# Mutating a nanobody against a bacterial DUF4440 protein

The starting design is a 116-residue nanobody modelled against a mostly helical face of a bacterial DUF4440 domain-containing protein. All structures and binding effects described here are computed, not measured.

Target sequence: MHSDTVKQQLIQLEQLLVQPATRLSAELLNRYLADDFYEIGASGRCFGKADVLERQPTEAPPVITQQDFECRVLADGLAQLTYRATIQRADDNSPSYSVRSSLYRFDGEKWQMVFHQGTACNPF

Starting nanobody: QLQLVESGGGLVQAGGSMRLSCAASGTIQFFEMGWHRQAPGKQRELVAKIFIGEIEYDDSVKGRFTISRDNTKNTVYLQMNSLKVEDTAVYYCAAKDGVYTKDEYWGQGTQVTVSS

The predicted pose of the binder on its target:
Amino acid sequence: MHSDTVKQQLIQLEQLLVQPATRLSAELLNRYLADDFYEIGASGRCFGKADVLERQPTEAPPVITQQDFECRVLADGLAQLTYRATIQRADDNSPSYSVRSSLYRFDGEKWQMVFHQGTACNPF
Amino acid sequence: QLQLVESGGGLVQAGGSMRLSCAASGTIQFFEMGWHRQAPGKQRELVAKIFIGEIEYDDSVKGRFTISRDNTKNTVYLQMNSLKVEDTAVYYCAAKDGVYTKDEYWGQGTQVTVSS
Repeated sequence: MHSDTVKQQLIQLEQLLVQPATRLSAELLNRYLADDFYEIGASGRCFGKADVLERQPTEAPPVITQQDFECRVLADGLAQLTYRATIQRADDNSPSYSVRSSLYRFDGEKWQMVFHQGTACNPF
Repeated sequence: QLQLVESGGGLVQAGGSMRLSCAASGTIQFFEMGWHRQAPGKQRELVAKIFIGEIEYDDSVKGRFTISRDNTKNTVYLQMNSLKVEDTAVYYCAAKDGVYTKDEYWGQGTQVTVSS
């Protein structure tokens, strides 16, 4: 089993980008988010790269689990990763559930996330 | 606390091939993994490093050496082809936590000797 396939590389990037330490790291975020990165959250709120880079620490970051990854290569150097996520916040008794879609673009050296969208869904 | 153990070194004739392995005692999923080498009387130098699918090689080994990793086995490899006498060195596996602590870990090294 090799971890360097496009699907496996993008799963690793998606998992890296949800780590609490990564979310506070300008170095990692600048490297793995494209300059034109854009996100639509499950609540409908929209964020650009600058919004992500200015994110403040929280007392207890949420626990995010990700499952059911699928990868589609849409064009040379452009791929979509989809998956289901469960988010458990420290001050909430019920987790939230969503389906997620990320678009990744290869820049000749590395993949970067260019788009992320979450859509709220029923528990799974 | 991560321990790294290299294997696969030895004696090989110039033009030959050799594969080094580095077994880690724990998960390497978010580690930058690398190979360095130290020839007698010289400083330790980077040979190759890999983080996820992002790979960097020293110019002297490009096209001849290939780094790869298998996160399910917590193992990193260095495939060395078209070996030259100048590649003779102790080869060290290195791991750097790429996310949390930024701590670095090193193996004990494995000798590679290329004879003419």

Residues are numbered sequentially along each chain, without an antibody numbering scheme. In the nanobody's first binding loop, CDR1, Gln29 hydrogen-bonds to target Gln15, while Phe30 rests against target Gln15, Leu16 and Gln19. In CDR2, Phe51 meets target Leu16 and Tyr32, and Ile52 lies against target Gln9, Gln12 and Leu13. The same loop's Glu54 forms a salt bridge with target Arg31. Tyr100 in CDR3 reaches target Gln19 and Ala21, and framework Arg69 makes a backbone hydrogen bond with target Ser3.

Each mutant is built on, and compared with, the parent sequence, meaning the best nanobody up to that point.

1. Glu54→Thr is predicted to destabilize the complex. Glutamate pairs with target Arg31, hydrogen-bonds to Tyr32 and leans on Lys110, although it also sits near the target's negative Glu109. Threonine is shorter and uncharged, so it probably cannot replace those interactions, and the mutant has no reliable modelled position on the target.

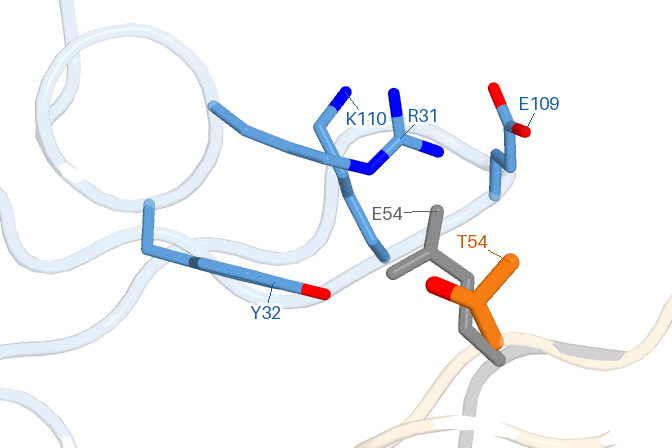
Glu54→Thr overlaid on the parent's pose, with the old side chain gray, the new one orange, and target Arg31, Tyr32, Glu109 and Lys110 blue. Only one of the repeated predictions is pictured each time, with dashes for its possible hydrogen bonds; the description keeps to bonds found in a majority of the models.

2. Lys96→Leu is predicted to bind more tightly. Neither side chain at this CDR3 position keeps a steady contact with the target, but nearby nanobody Val99 now settles against target Leu16. The benefit may be indirect, through a change in how the loop sits. Leu96 is carried forward.

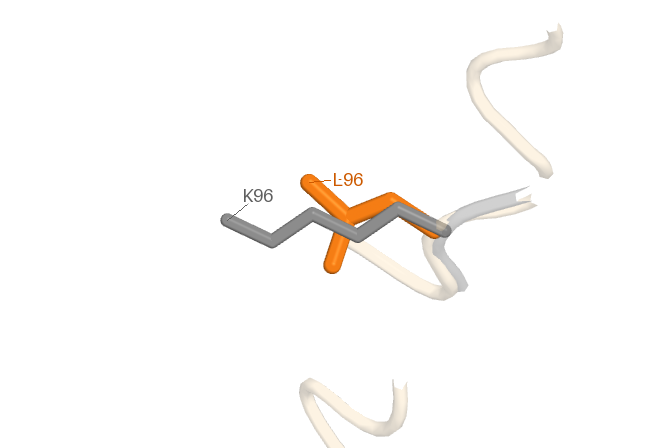
Lys96→Leu, with no target residue near enough to be drawn.

3. With Phe30→Ile, the modelled interaction gets much weaker. The phenyl ring lies across target Gln15, Leu16 and Gln19, whereas the mutant cannot be placed with confidence. Isoleucine is also hydrophobic, which suggests that the ring's size and flat shape matter too.

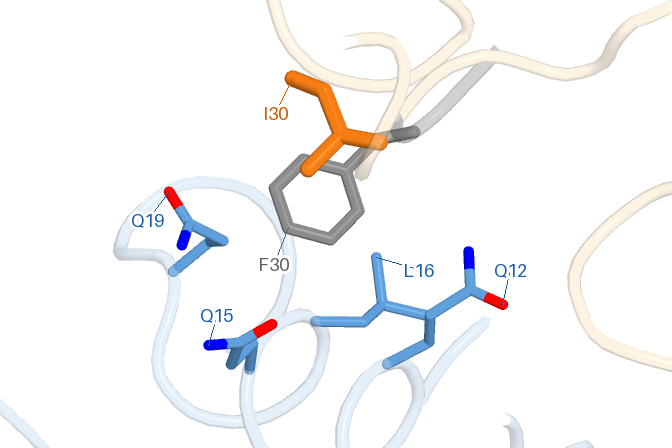
Phe30→Ile beside target Gln12, Gln15, Leu16 and Gln19.

4. Gly53→Ala is predicted to stabilize the complex. Glycine only grazes target Gln9, while alanine, with its added methyl group, sits against it. Elsewhere, nanobody Gln29 gains a backbone hydrogen bond to target Gln12, and nanobody Ile52 and Glu54 gain contact with target Tyr32 and Glu109, respectively. The methyl may fill a small gap and steady CDR2. Ala53 joins Leu96 in the parent sequence.

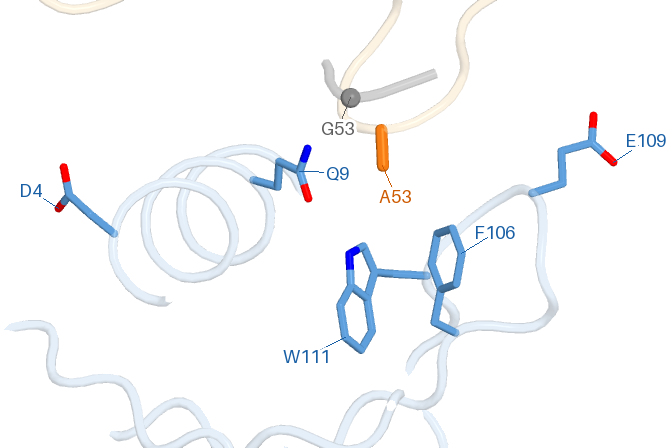
Gly53→Ala among target Asp4, Gln9, Phe106, Glu109 and Trp111.

5. Phe30→Glu is predicted to be strongly deleterious. No dependable binding arrangement emerges. Replacing the ring with a carboxylate would put a charge beside the target's nonpolar Leu16, probably sacrificing packing while adding the cost of stripping water from that charge.

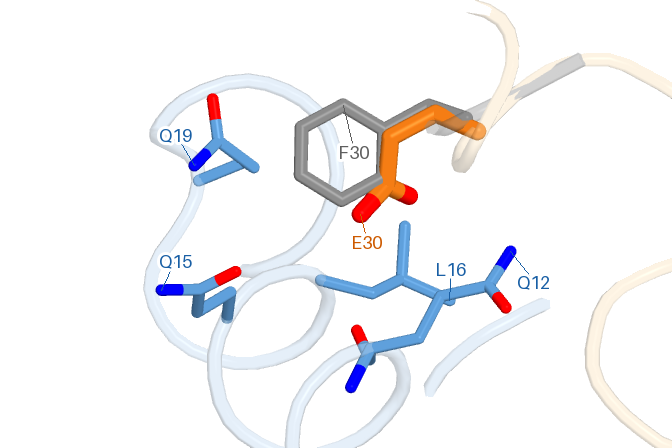
Phe30→Glu overlaid on the parent's pose, with target Gln12, Gln15, Leu16 and Gln19.

6. The Gln29→Arg mutant is predicted to bind more weakly. This CDR1 position keeps its backbone hydrogen bond to target Gln12 but loses the bond to target Gln15. Glutamine's amide can both donate and accept hydrogen bonds, and may suit that partner better than arginine's longer, donor-only side chain. Gln29 stays.

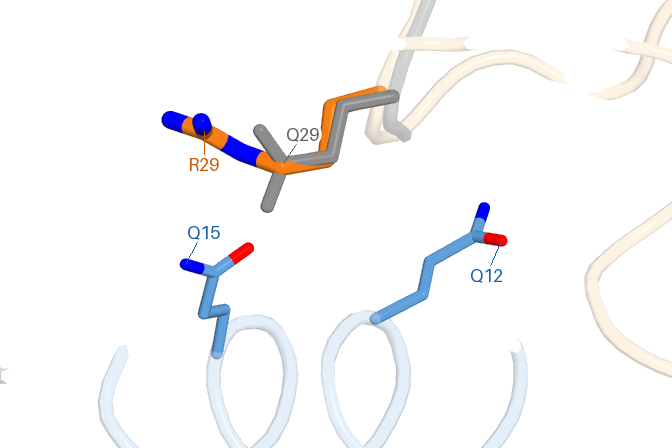
Gln29→Arg next to target Gln12 and Gln15.

7. Glu54→Tyr/Tyr100→Leu is predicted to bind far worse. The first mutation removes the charge that pairs with target Arg31. The second removes a side chain that hydrogen-bonds to target Gln19 and rests on both Gln19 and Ala21. The mutant's placement is uncertain, and the loss cannot be divided between the two changes.

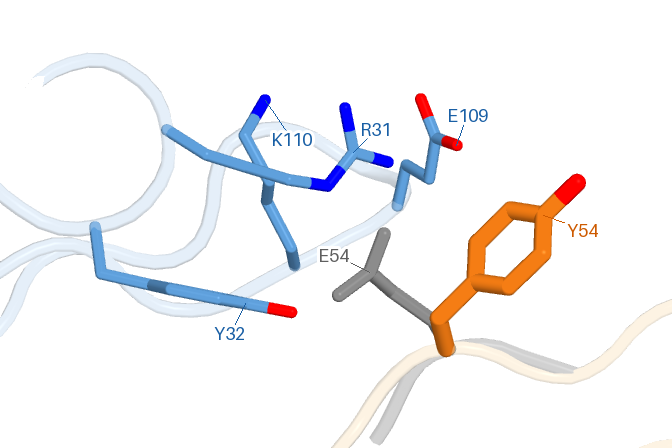
Glu54→Tyr overlaid on the parent's pose, with target Arg31, Tyr32, Glu109 and Lys110.

8. Phe30→His is predicted to destabilize the complex severely. Histidine keeps a flat aromatic ring, yet gives no trustworthy bound structure. Its smaller, more polar ring is probably a poor cover for target Leu16 and the neighbouring glutamines, so aromatic character alone seems insufficient.

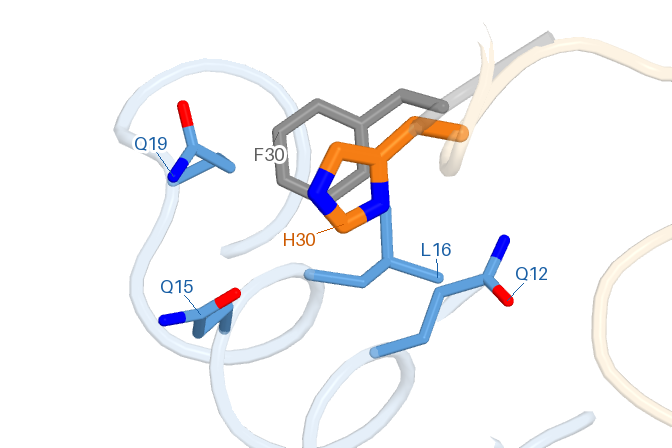
Phe30→His superimposed on the parent's pose, near target Gln12, Gln15, Leu16 and Gln19.

9. For Ala53→Gly/Tyr100→Gly, the modelled interaction gets far weaker. Gly100 loses the hydrogen bond to target Gln19 and only brushes Ala21, while Gly53 hardly reaches target Gln9. Nanobody Ile52 loses contact with target Gln9 and Tyr32, and nanobody Gln29 loses its bond to target Gln12. A new contact between nanobody Val99 and target Ala21 does not compensate. Both mutations plausibly contribute, since the first undoes an earlier gain.

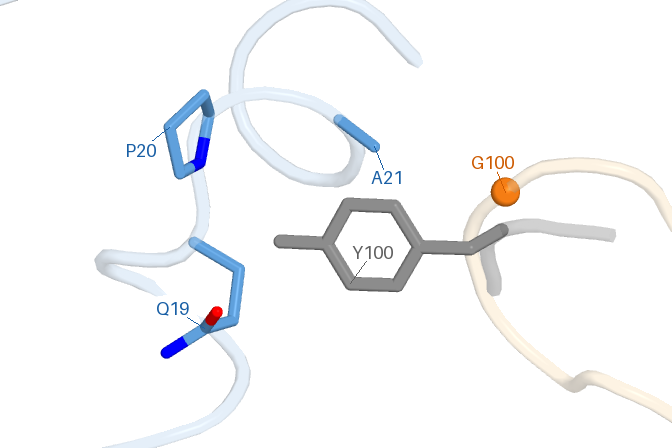
Tyr100→Gly beside target Gln19, Pro20 and Ala21.

10. Phe30→Asp/Tyr100→Val is predicted to bind much more weakly. In the parent sequence, both rings touch target Gln19. A short acid and a small branched side chain are unlikely to cover the same surface, though the model is too uncertain to show new contacts and the two effects cannot be separated.

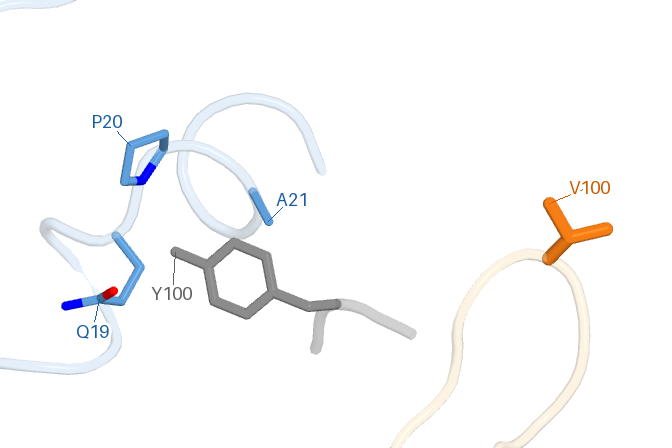
Tyr100→Val overlaid on the parent's pose, with target Gln19, Pro20 and Ala21.

11. Phe30→Ser is predicted to be highly deleterious. The nanobody has no well-defined position on the target. Small, polar serine would probably leave bare much of the patch that phenylalanine covers on target Gln15, Leu16 and Gln19.

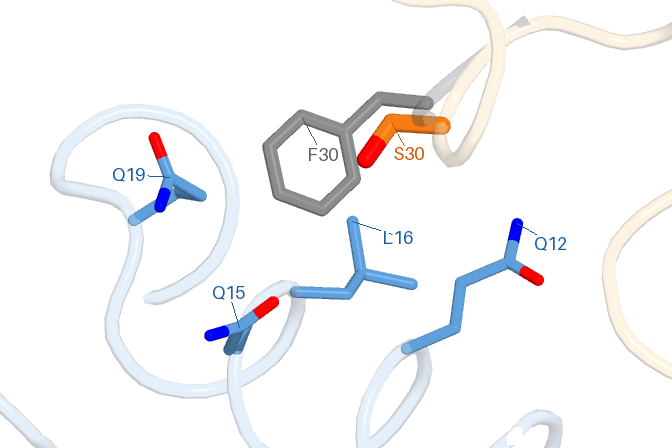
Phe30→Ser laid onto the parent's pose, beside target Gln12, Gln15, Leu16 and Gln19.

12. With Glu54→Gln, the nanobody is predicted to bind much worse. Glutamine has nearly the same size and can still hydrogen-bond, but no convincing complex results. This points to the negative charge: the salt bridge with target Arg31 appears to be worth more than any relief from repulsion by target Glu109.

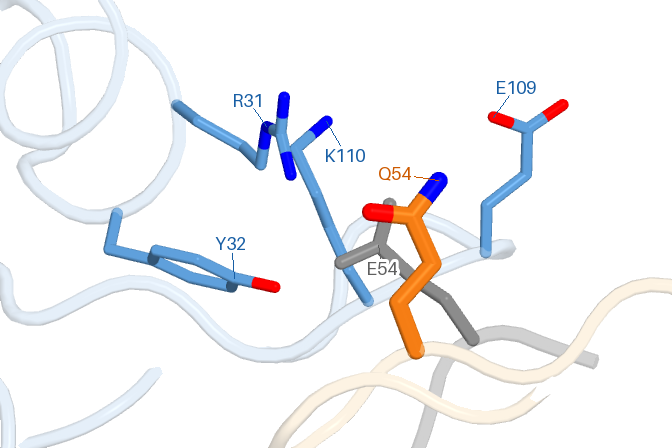
Glu54→Gln among target Arg31, Tyr32, Glu109 and Lys110.

13. Ala53→Gly/Tyr100→Lys is predicted to destabilize the complex greatly. Lysine only skims target Ala21 and keeps none of tyrosine's contacts with Gln19, while Gly53 again makes scant contact with target Gln9. The contacts with target Gln12, Tyr32 and Glu109 that arrived with Ala53 also disappear. A flexible, charged chain seems a poor substitute for the ring, although its share of the loss is not isolated.

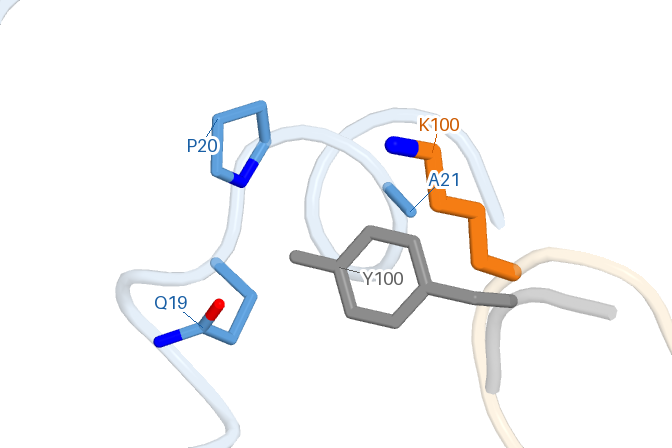
Tyr100→Lys next to target Gln19, Pro20 and Ala21.

14. Phe30→Thr makes the modelled interaction much weaker. Threonine has a methyl group that serine lacks, but its mutant cannot be reliably positioned either. It presumably still offers too little nonpolar surface to span target Gln15, Leu16 and Gln19.

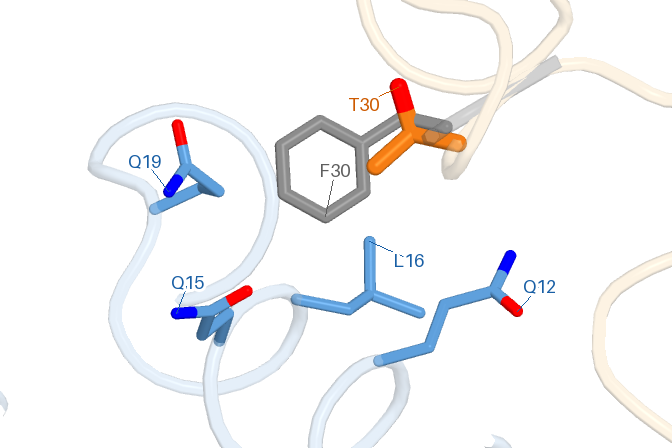
Phe30→Thr overlaid on the parent's pose, near target Gln12, Gln15, Leu16 and Gln19.

15. Tyr100→Asn is predicted to bind far more weakly. The bound arrangement is unresolved, this time with Tyr100 as the only residue changed. Asparagine can form hydrogen bonds, but it is probably too short to reproduce tyrosine's bond to target Gln19, and it has no ring to lay against target Ala21.

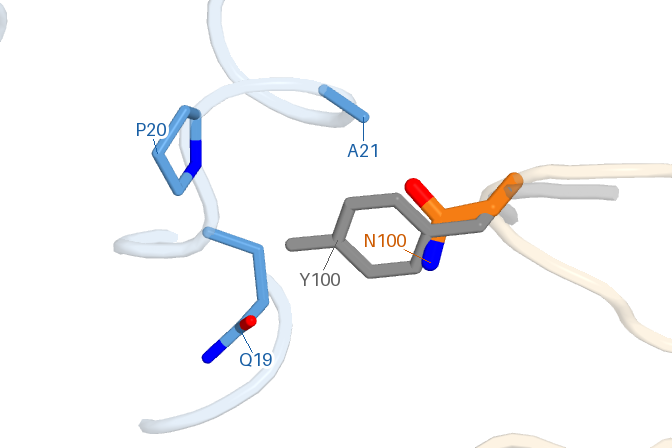
Tyr100→Asn with target Gln19, Pro20 and Ala21.

16. Tyr100→Trp is predicted to be strongly deleterious. Tryptophan still rests on target Ala21 but loses both the hydrogen bond and the packing with Gln19. Nanobody Val99 also comes away from target Leu16. The bulkier ring lacks tyrosine's hydroxyl and may disturb the fit of CDR3.

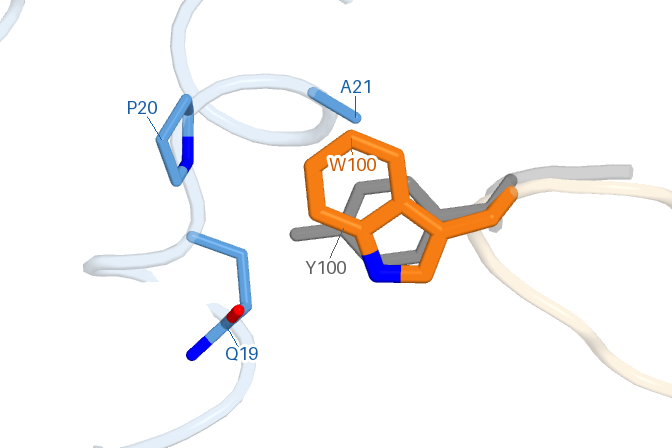
Tyr100→Trp beside target Gln19, Pro20 and Ala21.

17. Gly98→Val/Asp103→Lys is predicted to bind better. Neither CDR3 position has a steady target contact in the parent sequence. Afterwards, Val98 lightly touches target Leu28, and Lys103 still has no lasting partner. So small a change in contacts does not clearly explain the gain, and neither mutation can be credited alone. Both are carried forward.

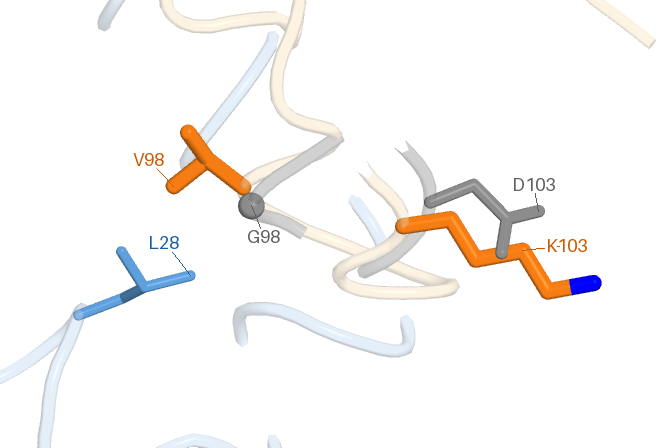
Gly98→Val/Asp103→Lys, shown with target Leu28.

18. Phe51→Glu/Tyr100→Asn is predicted to bind far worse. The first mutation puts a charge where a ring lay against target Leu16 and Tyr32, and the second removes the tyrosine that engages target Gln19 and Ala21. No reliable placement is found. Because Tyr100→Asn was already very damaging alone, this mutant says little about position 51 itself, and neither change is kept.

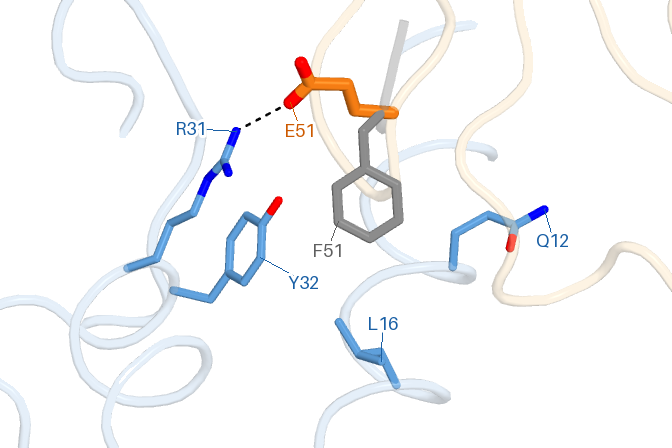
Phe51→Glu among target Gln12, Leu16, Arg31 and Tyr32.

The best design in the series carries Gly53→Ala/Lys96→Leu/Gly98→Val/Asp103→Lys. It is predicted to bind much more tightly than the starting nanobody, and its interface is modelled with confidence.

Final nanobody: QLQLVESGGGLVQAGGSMRLSCAASGTIQFFEMGWHRQAPGKQRELVAKIFIAEIEYDDSVKGRFTISRDNTKNTVYLQMNSLKVEDTAVYYCAALDVVYTKKEYWGQGTQVTVSS

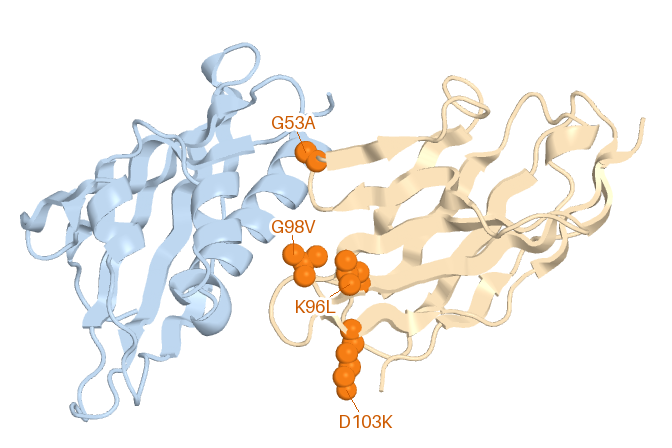
The final complex, with the target pale blue, the nanobody pale orange, and side chains that differ from the start as orange spheres.

Against this target, the predictions favor a nonpolar patch bordered by well-matched polar contacts. Nanobody Phe30, Phe51 and Val99 gather around target Leu16, while nanobody Ile52 lies against target Gln9, Gln12, Leu13 and Tyr32. The clearest preferences are phenylalanine at binder position 30, a negatively charged glutamate at 54 facing target Arg31 and Tyr32, and tyrosine at 100, which both packs against and hydrogen-bonds to target Gln19. Glutamine is favored over arginine at binder position 29, and in the final model framework Asn71 also hydrogen-bonds to target Gln12.

Around those anchors, the predictions favor alanine over glycine at binder position 53, leucine over lysine at 96, and Val98 together with Lys103. They argue against smaller, polar or branched replacements for Phe30, against neutralizing Glu54, and against exchanging Tyr100 for either a short amide or a larger ring. Even substitutions that look conservative fare poorly at these anchors, and the predicted gains come from loop positions that began with little or no target contact.